A phenylalanine near the end of a beta strand marks this site on a thioesterase from Actinomycetes. Beside the strand lie a short helical patch and several loops.

Target: MTTPLLDTFGAVKRLDIHFDDLDPVGVVHNARYAILLERAISLFWHEHGMSFVDSRPSDPDMVAVVREFAITFLAPIRSTGPIDVHFWLDKLGTSSAVYGFRFLSVDHDTAYAEGRRVMVKIDPQTGQPSPWSEQANAIGSTLLR

Starting binder, 63 residues: MTEIIEEADTHAEAERAAYELSYEFLSDFGYPDTDGTIVVRFRFRRLDNGKVELVATVEAEPR

Folding the sequences together gives this model.
């Protein structure tokens, strides 16, 4: 019998801010937040067997596009070193996924940024939304808030 | 609120344009030396001609 997790939702990935993530005034460049979020989410999917091999995704469900990205800049990141990226799904639709996210200090006392990212799986031949695979739905359901 | 609408040939180009607009938006509001919050939103839509439309908005509010 497996005891369900309580009080926990989504996933947290620890990333390092490097010197080249900083802009000339010494804070993380605002464009880097989208890249950092993608890295955090990709680490989660990689741990579940969905990776990129020989310049190709290991699963067709890794091919999706951003439909919407919204970010609130709460406090700048002024230091190199570790941060935590907390993300979850607010919705997992037939061909869409609505991520929520936060960028946090490692003690979780400071929120640097927060927002949402809407992904849509696209059939590359038709350009139309196409359903997530059974594997993607199963894995993605563990991120639901 | 400021809204800008642009088109690009590919989704990747539209995303790059969005990041350039985001940098300009934040600079216009004095980031990182602001006392409030800044909210940036991007929406992407594939057009019938195969190009990608970007709608970018920015808002700033006191904390």

The binder's second strand pairs with the target strand ending at Phe73, while its first helix lies against target Asn30, Ala31 and Ala34. Replacements are always in the binder, and the running best begins as this starting design. All structures and effects come from comparing computed models, and none is measured.

## Mutant 1

What does S22A mean for binding? Ser22, in the binder's first helix, hydrogen-bonds to target Asn30 through both side chain and backbone.

Result: Predicted binding is reduced. Ala22 has no stable contact, and the binder docks differently. The hydroxyl may help hold this pose, so Ser22 stays.

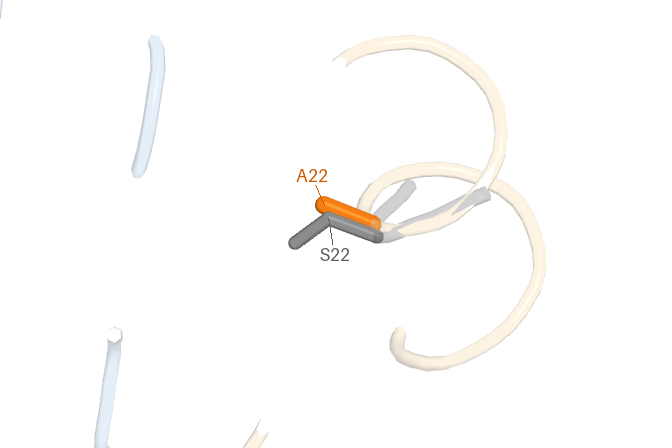
S22A, with the old binder laid onto the new pose and no target residue near enough to draw; close-ups show old side chains gray, new ones orange and target residues blue. The close-ups each come from a single predicted structure, whose polar contacts are dashed; a bond that most other predictions lack is treated as absent in the text.

## Mutant 2

Do T37V, V40A and R46P make the binder stickier? All lie in its pairing strand. Thr37 grazes target Thr72, Phe73 and Leu74, Val40 bonds to the Ile71 backbone and rests on Phe73, and Arg46 brushes Gly127.

Result: No, it is modelled as about equally sticky, and the set is dropped. Val37 packs against target Thr72 and Leu74, Ala40 keeps its backbone bond but loses Phe73, and Pro46 makes no lasting contact. Gains and losses may cancel.

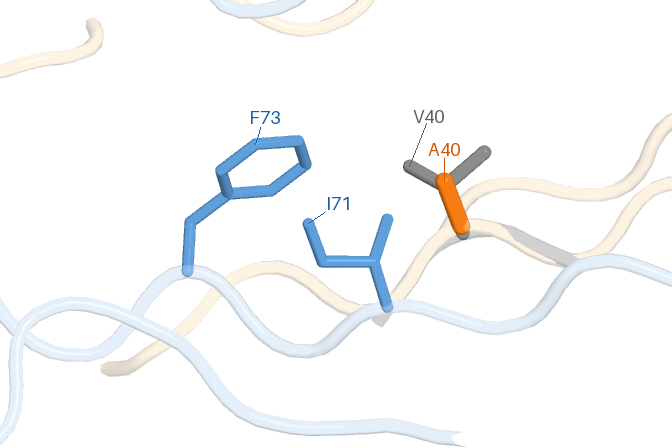
V40A with target Ile71 and Phe73.

## Mutant 3

Could Y19F, F42M and F44L boost binding? Binder Tyr19 lies on target Ala31 and Ala34. Phe42 pairs with and packs against target Phe69, while Phe44 pairs with Arg67 and covers Val66 and Arg67.

Result: No, predicted binding falls sharply, and the set is discarded. No reliable pose emerges. Losing two rings and a hydroxyl may remove too much support, but no single replacement can be blamed.

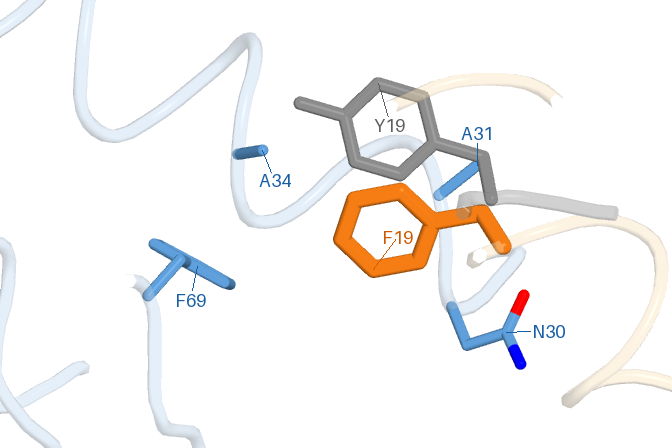
Y19F, laid onto the earlier pose, with target Asn30, Ala31, Ala34 and Phe69.

## Mutant 4

Does R46P alone outperform the running best? Binder Arg46 only skims target Gly127.

Result: No, they are predicted to perform alike, so Arg46 stays. Pro46 rests against target Arg67, but this peripheral position seems to contribute little.

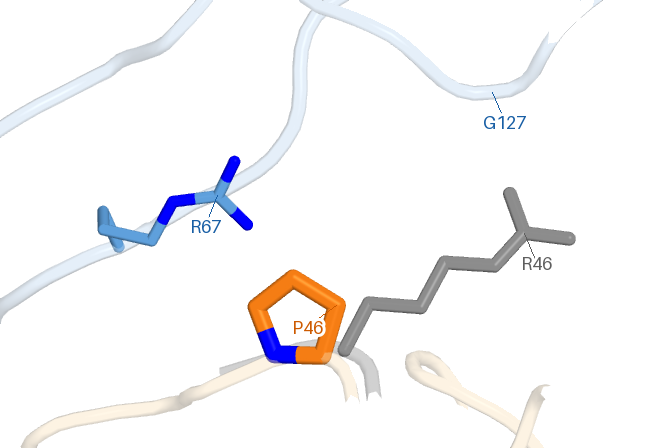
R46P with target Arg67 and Gly127.

## Mutant 5

What is the call on Y23D: keep, cut or indifferent? Tyr23, in the binder's first helix, leans on target His29 and Asn30.

Result: Indifferent; computed binding is flat, and Tyr23 remains. The new aspartate hydrogen-bonds to target Asn30, while binder Ser22 loses its backbone bond to that residue. The exchange appears even.

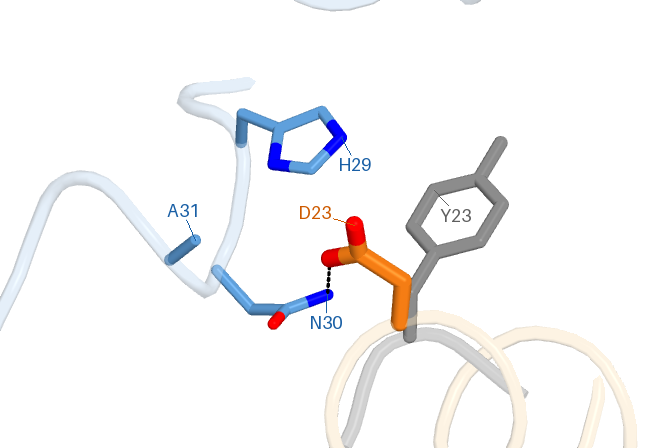
Y23D with target His29, Asn30 and Ala31.

## Mutant 6

What do A17E, Y23D and T37V together do to affinity? Binder Ala17 has no stable target contact, Tyr23 lies against target His29 and Asn30, and Thr37 grazes Thr72 through Leu74.

Result: They raise predicted affinity, giving a new running best. Binder Asp23 hydrogen-bonds to target His29 and the backbone of Asn30 and Ala31, Val37 packs against Thr72 and Leu74, and Glu17 stays out of contact. Binder Tyr31 leaves target Phe73 for Val25, Val27 and a hydrogen bond to the target's own Asp23, while binder Leu26 loses its contacts.

A carboxylate suits backbone NH groups near a helix start, and valine suits a greasy strand surface. Yet Y23D alone changed little, so the credit belongs to the combination.

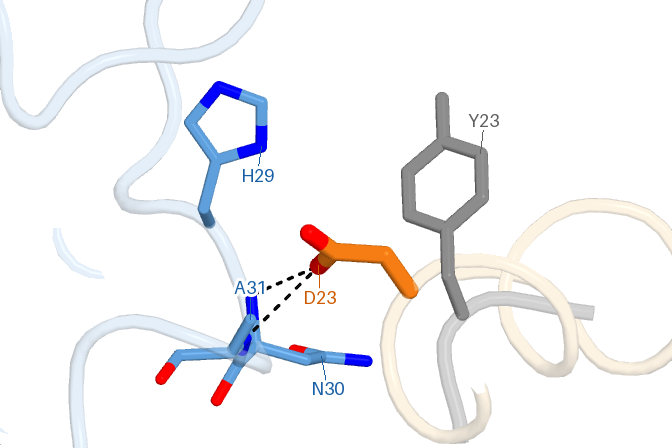
Y23D in the triple mutant, with target His29, Asn30 and Ala31.

## Mutant 7

How do E20F, I38Y and V40F affect binding? Binder Glu20 just reaches target Ala31. Ile38 and Val40 flank target Phe73, making backbone bonds to Phe73 and Ile71 respectively.

Result: Predicted binding is greatly reduced, and none is retained. Phe40 preserves the valine's contacts, but Tyr38 loses its strand pairing and Phe20 finds no steady partner. Binder Asp23 also lets go of target His29. Two added rings may crowd Phe73.

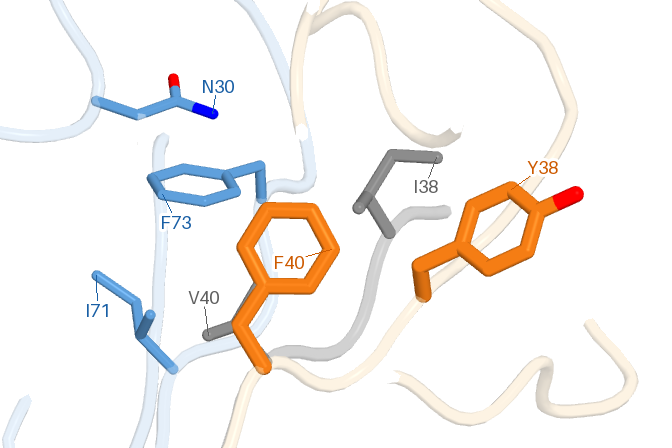
V40F and I38Y with target Asn30, Ile71 and Phe73.

## Mutant 8

Does V40M make the binder stickier? Val40 pairs with target Ile71 and touches Phe73.

Result: Yes, it is modelled as stickier and becomes the running best. Met40 keeps both contacts, and binder Ser22 now packs against target Asn30. A long, flexible side chain may fill the space beside Phe73 better than a short one or a rigid ring.

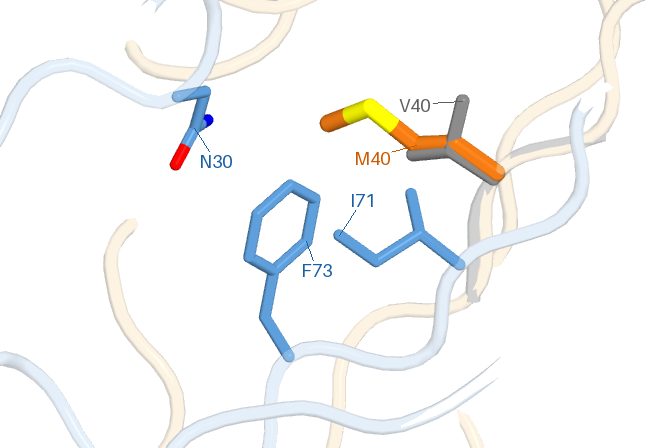
V40M with target Asn30, Ile71 and Phe73.

## Mutant 9

Could E15D, R41K and F44Q strengthen binding? Binder Glu15 touches target Val66. Arg41 lies on target Glu68 and Ala70, near the like-charged Arg116, and Phe44 covers Val66 and pairs with Arg67.

Result: No, predicted binding weakens, and the set is dropped. In a changed pose, Asp15 touches target Val65 and bonds to the Val66 backbone, Lys41 keeps only Glu68, and Gln44 merely grazes Val65. Losing the ring and backbone pairing at 44 is a plausible but unisolated cause.

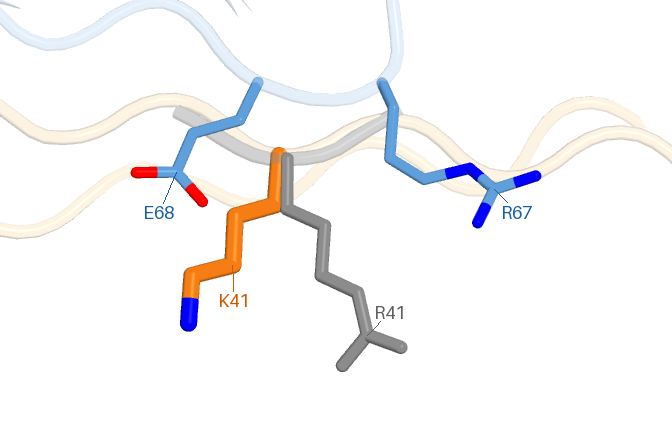
R41K, with the old binder laid onto the new pose, beside target Arg67 and Glu68.

## Mutant 10

Does A60R outperform the running best? Ala60, in the binder's last strand, has no stable target contact.

Result: Yes, it does in the prediction, and it is carried forward. Arg60 makes no stable contact either, so the contacts leave this gain unexplained.

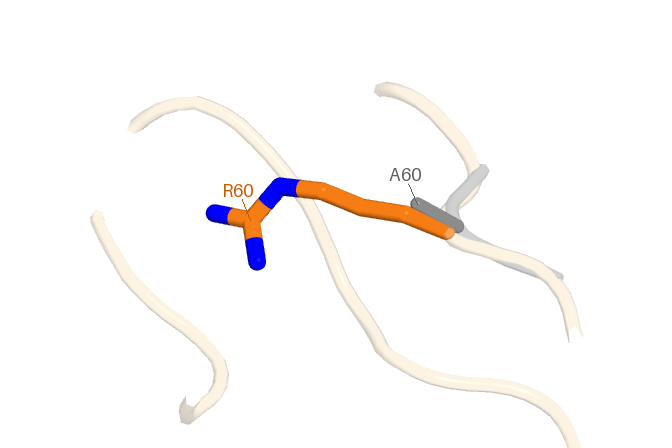
A60R, with no target residue near enough to draw.

## Mutant 11

Keep, cut or indifferent on H11D, D35E and R43V? Binder His11 packs against target Val65 and Val66 and bonds to the Val66 backbone. Asp35 sits in a loop without steady contact, and Arg43 forms a salt bridge with target Glu68.

Result: Cut; computed binding is far worse. Asp11 retains only target Val65, Glu35 gains nothing, and Val43 scarcely reaches Arg67 and Glu68. A carboxylate probably fits the two valines poorly, though the mutant does not separate the causes.

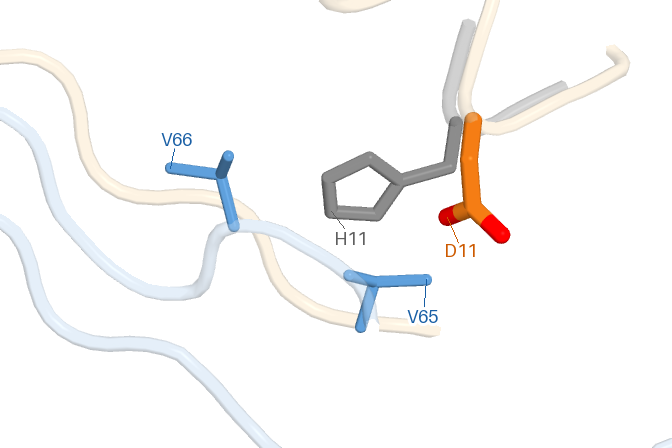
H11D with target Val65 and Val66.

## Mutant 12

What does S22A do to affinity in the current running best? Binder Ser22 now packs against target Asn30, bonds to it through the backbone, and hydrogen-bonds to the Ala31 backbone.

Result: Predicted affinity is about unchanged, and Ser22 stays. Ala22 keeps both Asn30 contacts. Unlike in the starting design, neighbours such as binder Asp23 may hold the helix without the hydroxyl.

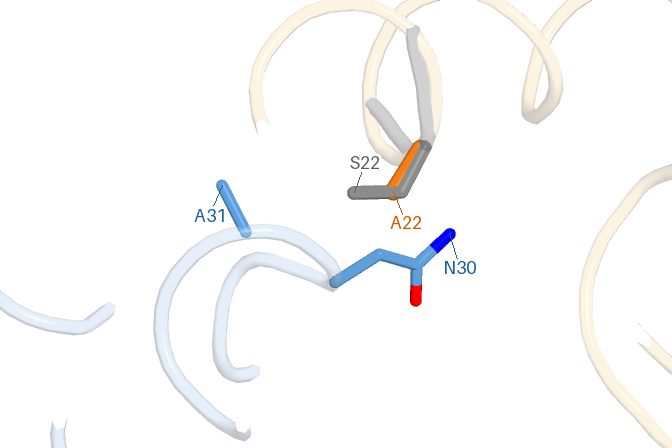
S22A with target Asn30 and Ala31.

## Mutant 13

What does V39D mean for binding? Val39, in the binder's pairing strand, rests on target Thr72.

Result: Modelled binding is essentially unaltered, so Val39 remains. Asp39 keeps the packing and adds a hydrogen bond to Thr72, perhaps just repaying the cost of shedding water.

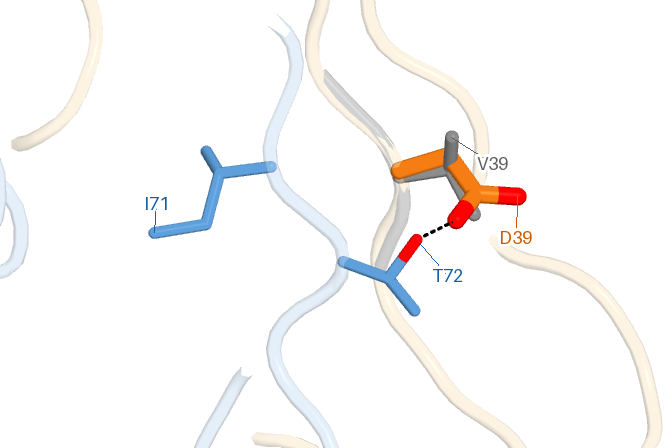
V39D with target Ile71 and Thr72.

## Mutant 14

Do P32D, V37L and F44Y make the binder stickier? Its loop residue Pro32 nestles against target Phe73 through Pro76. Val37 touches target Thr72 and Leu74, and Phe44 covers Val66 and pairs with Arg67.

Result: No, it is predicted to be much less sticky and is discarded. Leu37 and Tyr44 preserve their predecessors' contacts, but Asp32 loses them all, and the binder's helix loosens at target His29 and Ala31. Putting a charge on a nonpolar patch is the likeliest cause, though it is not tested alone.

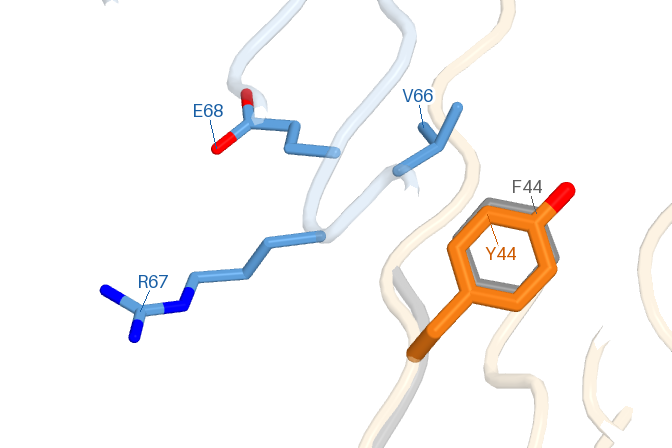
F44Y with target Val66, Arg67 and Glu68.

## Mutant 15

Could R43V alone boost binding? Binder Arg43 packs against target Glu68 and forms a salt bridge with it.

Result: No, predicted binding stays level, and Arg43 remains. Val43 still touches Glu68, so the bridge seems dispensable. Mutant 11's loss therefore probably involves its other replacements.

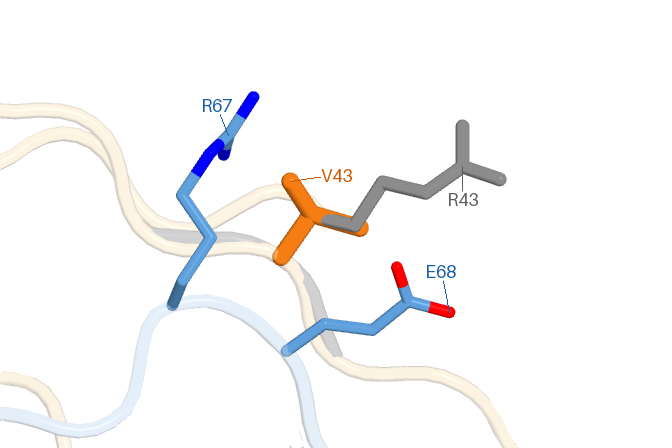
R43V with target Arg67 and Glu68.

## Mutant 16

Does N49S outperform the running best? Asn49 lies in a binder loop with no lasting target contact.

Result: No, they are computed to perform alike, and Asn49 stays. Ser49 is also out of contact, which probably explains the indifference.

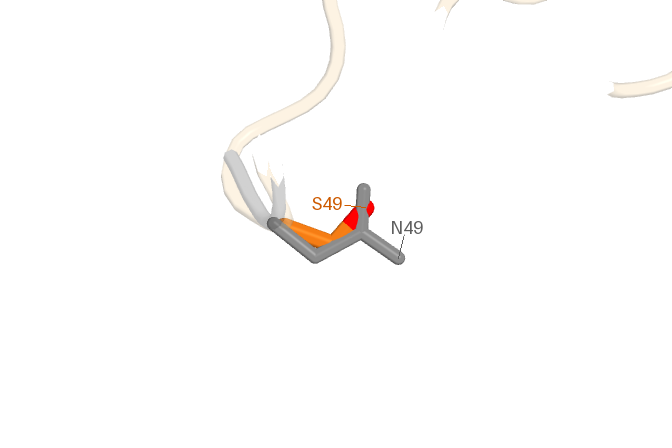
N49S, with no target residue near enough to draw.

## What this target wants

The overall best is mutant 10, carrying A17E, Y23D, T37V, V40M and A60R. It is predicted to bind far better than the start, with a confidently modelled interface.

Final binder: MTEIIEEADTHAEAEREAYELSDEFLSDFGYPDTDGVIVMRFRFRRLDNGKVELVATVEREPR

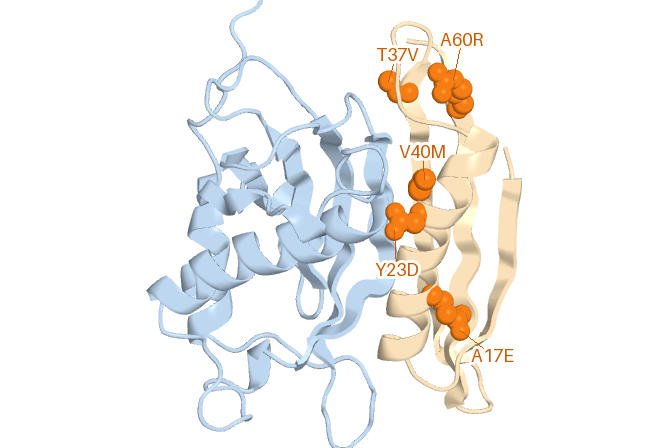
The final complex, with the target pale blue, the binder pale orange and side chains that differ from the start as orange spheres.

The predictions favor a paired strand, with binder positions 38, 40, 42 and 44 making backbone bonds to target Phe73, Ile71, Phe69 and Arg67. Nonpolar side chains suit this stretch: valine at 37, isoleucine at 38, flexible methionine at 40 and phenylalanine at 42 and 44. Binder Pro32 covers the target loop after Phe73, and Tyr31 reaches target Val25 and Val27.

On the binder's helix, they favor His11 against the target's Val65 and Val66, Tyr19 over Ala31 and Ala34, a small residue at 22, and Asp23 bonding around target His29 to Ala31, in company with Glu17 and Val37. Arg60 helps for unexplained reasons, while binder positions 39, 43, 46 and 49 tolerate the replacements tried singly.

The predictions disfavor added rings at binder positions 38 and 40, aspartate at 11 or 32, and loss of the rings at 42 and 44. Each of these cautions rests on mutants with several replacements, so individual blame remains uncertain.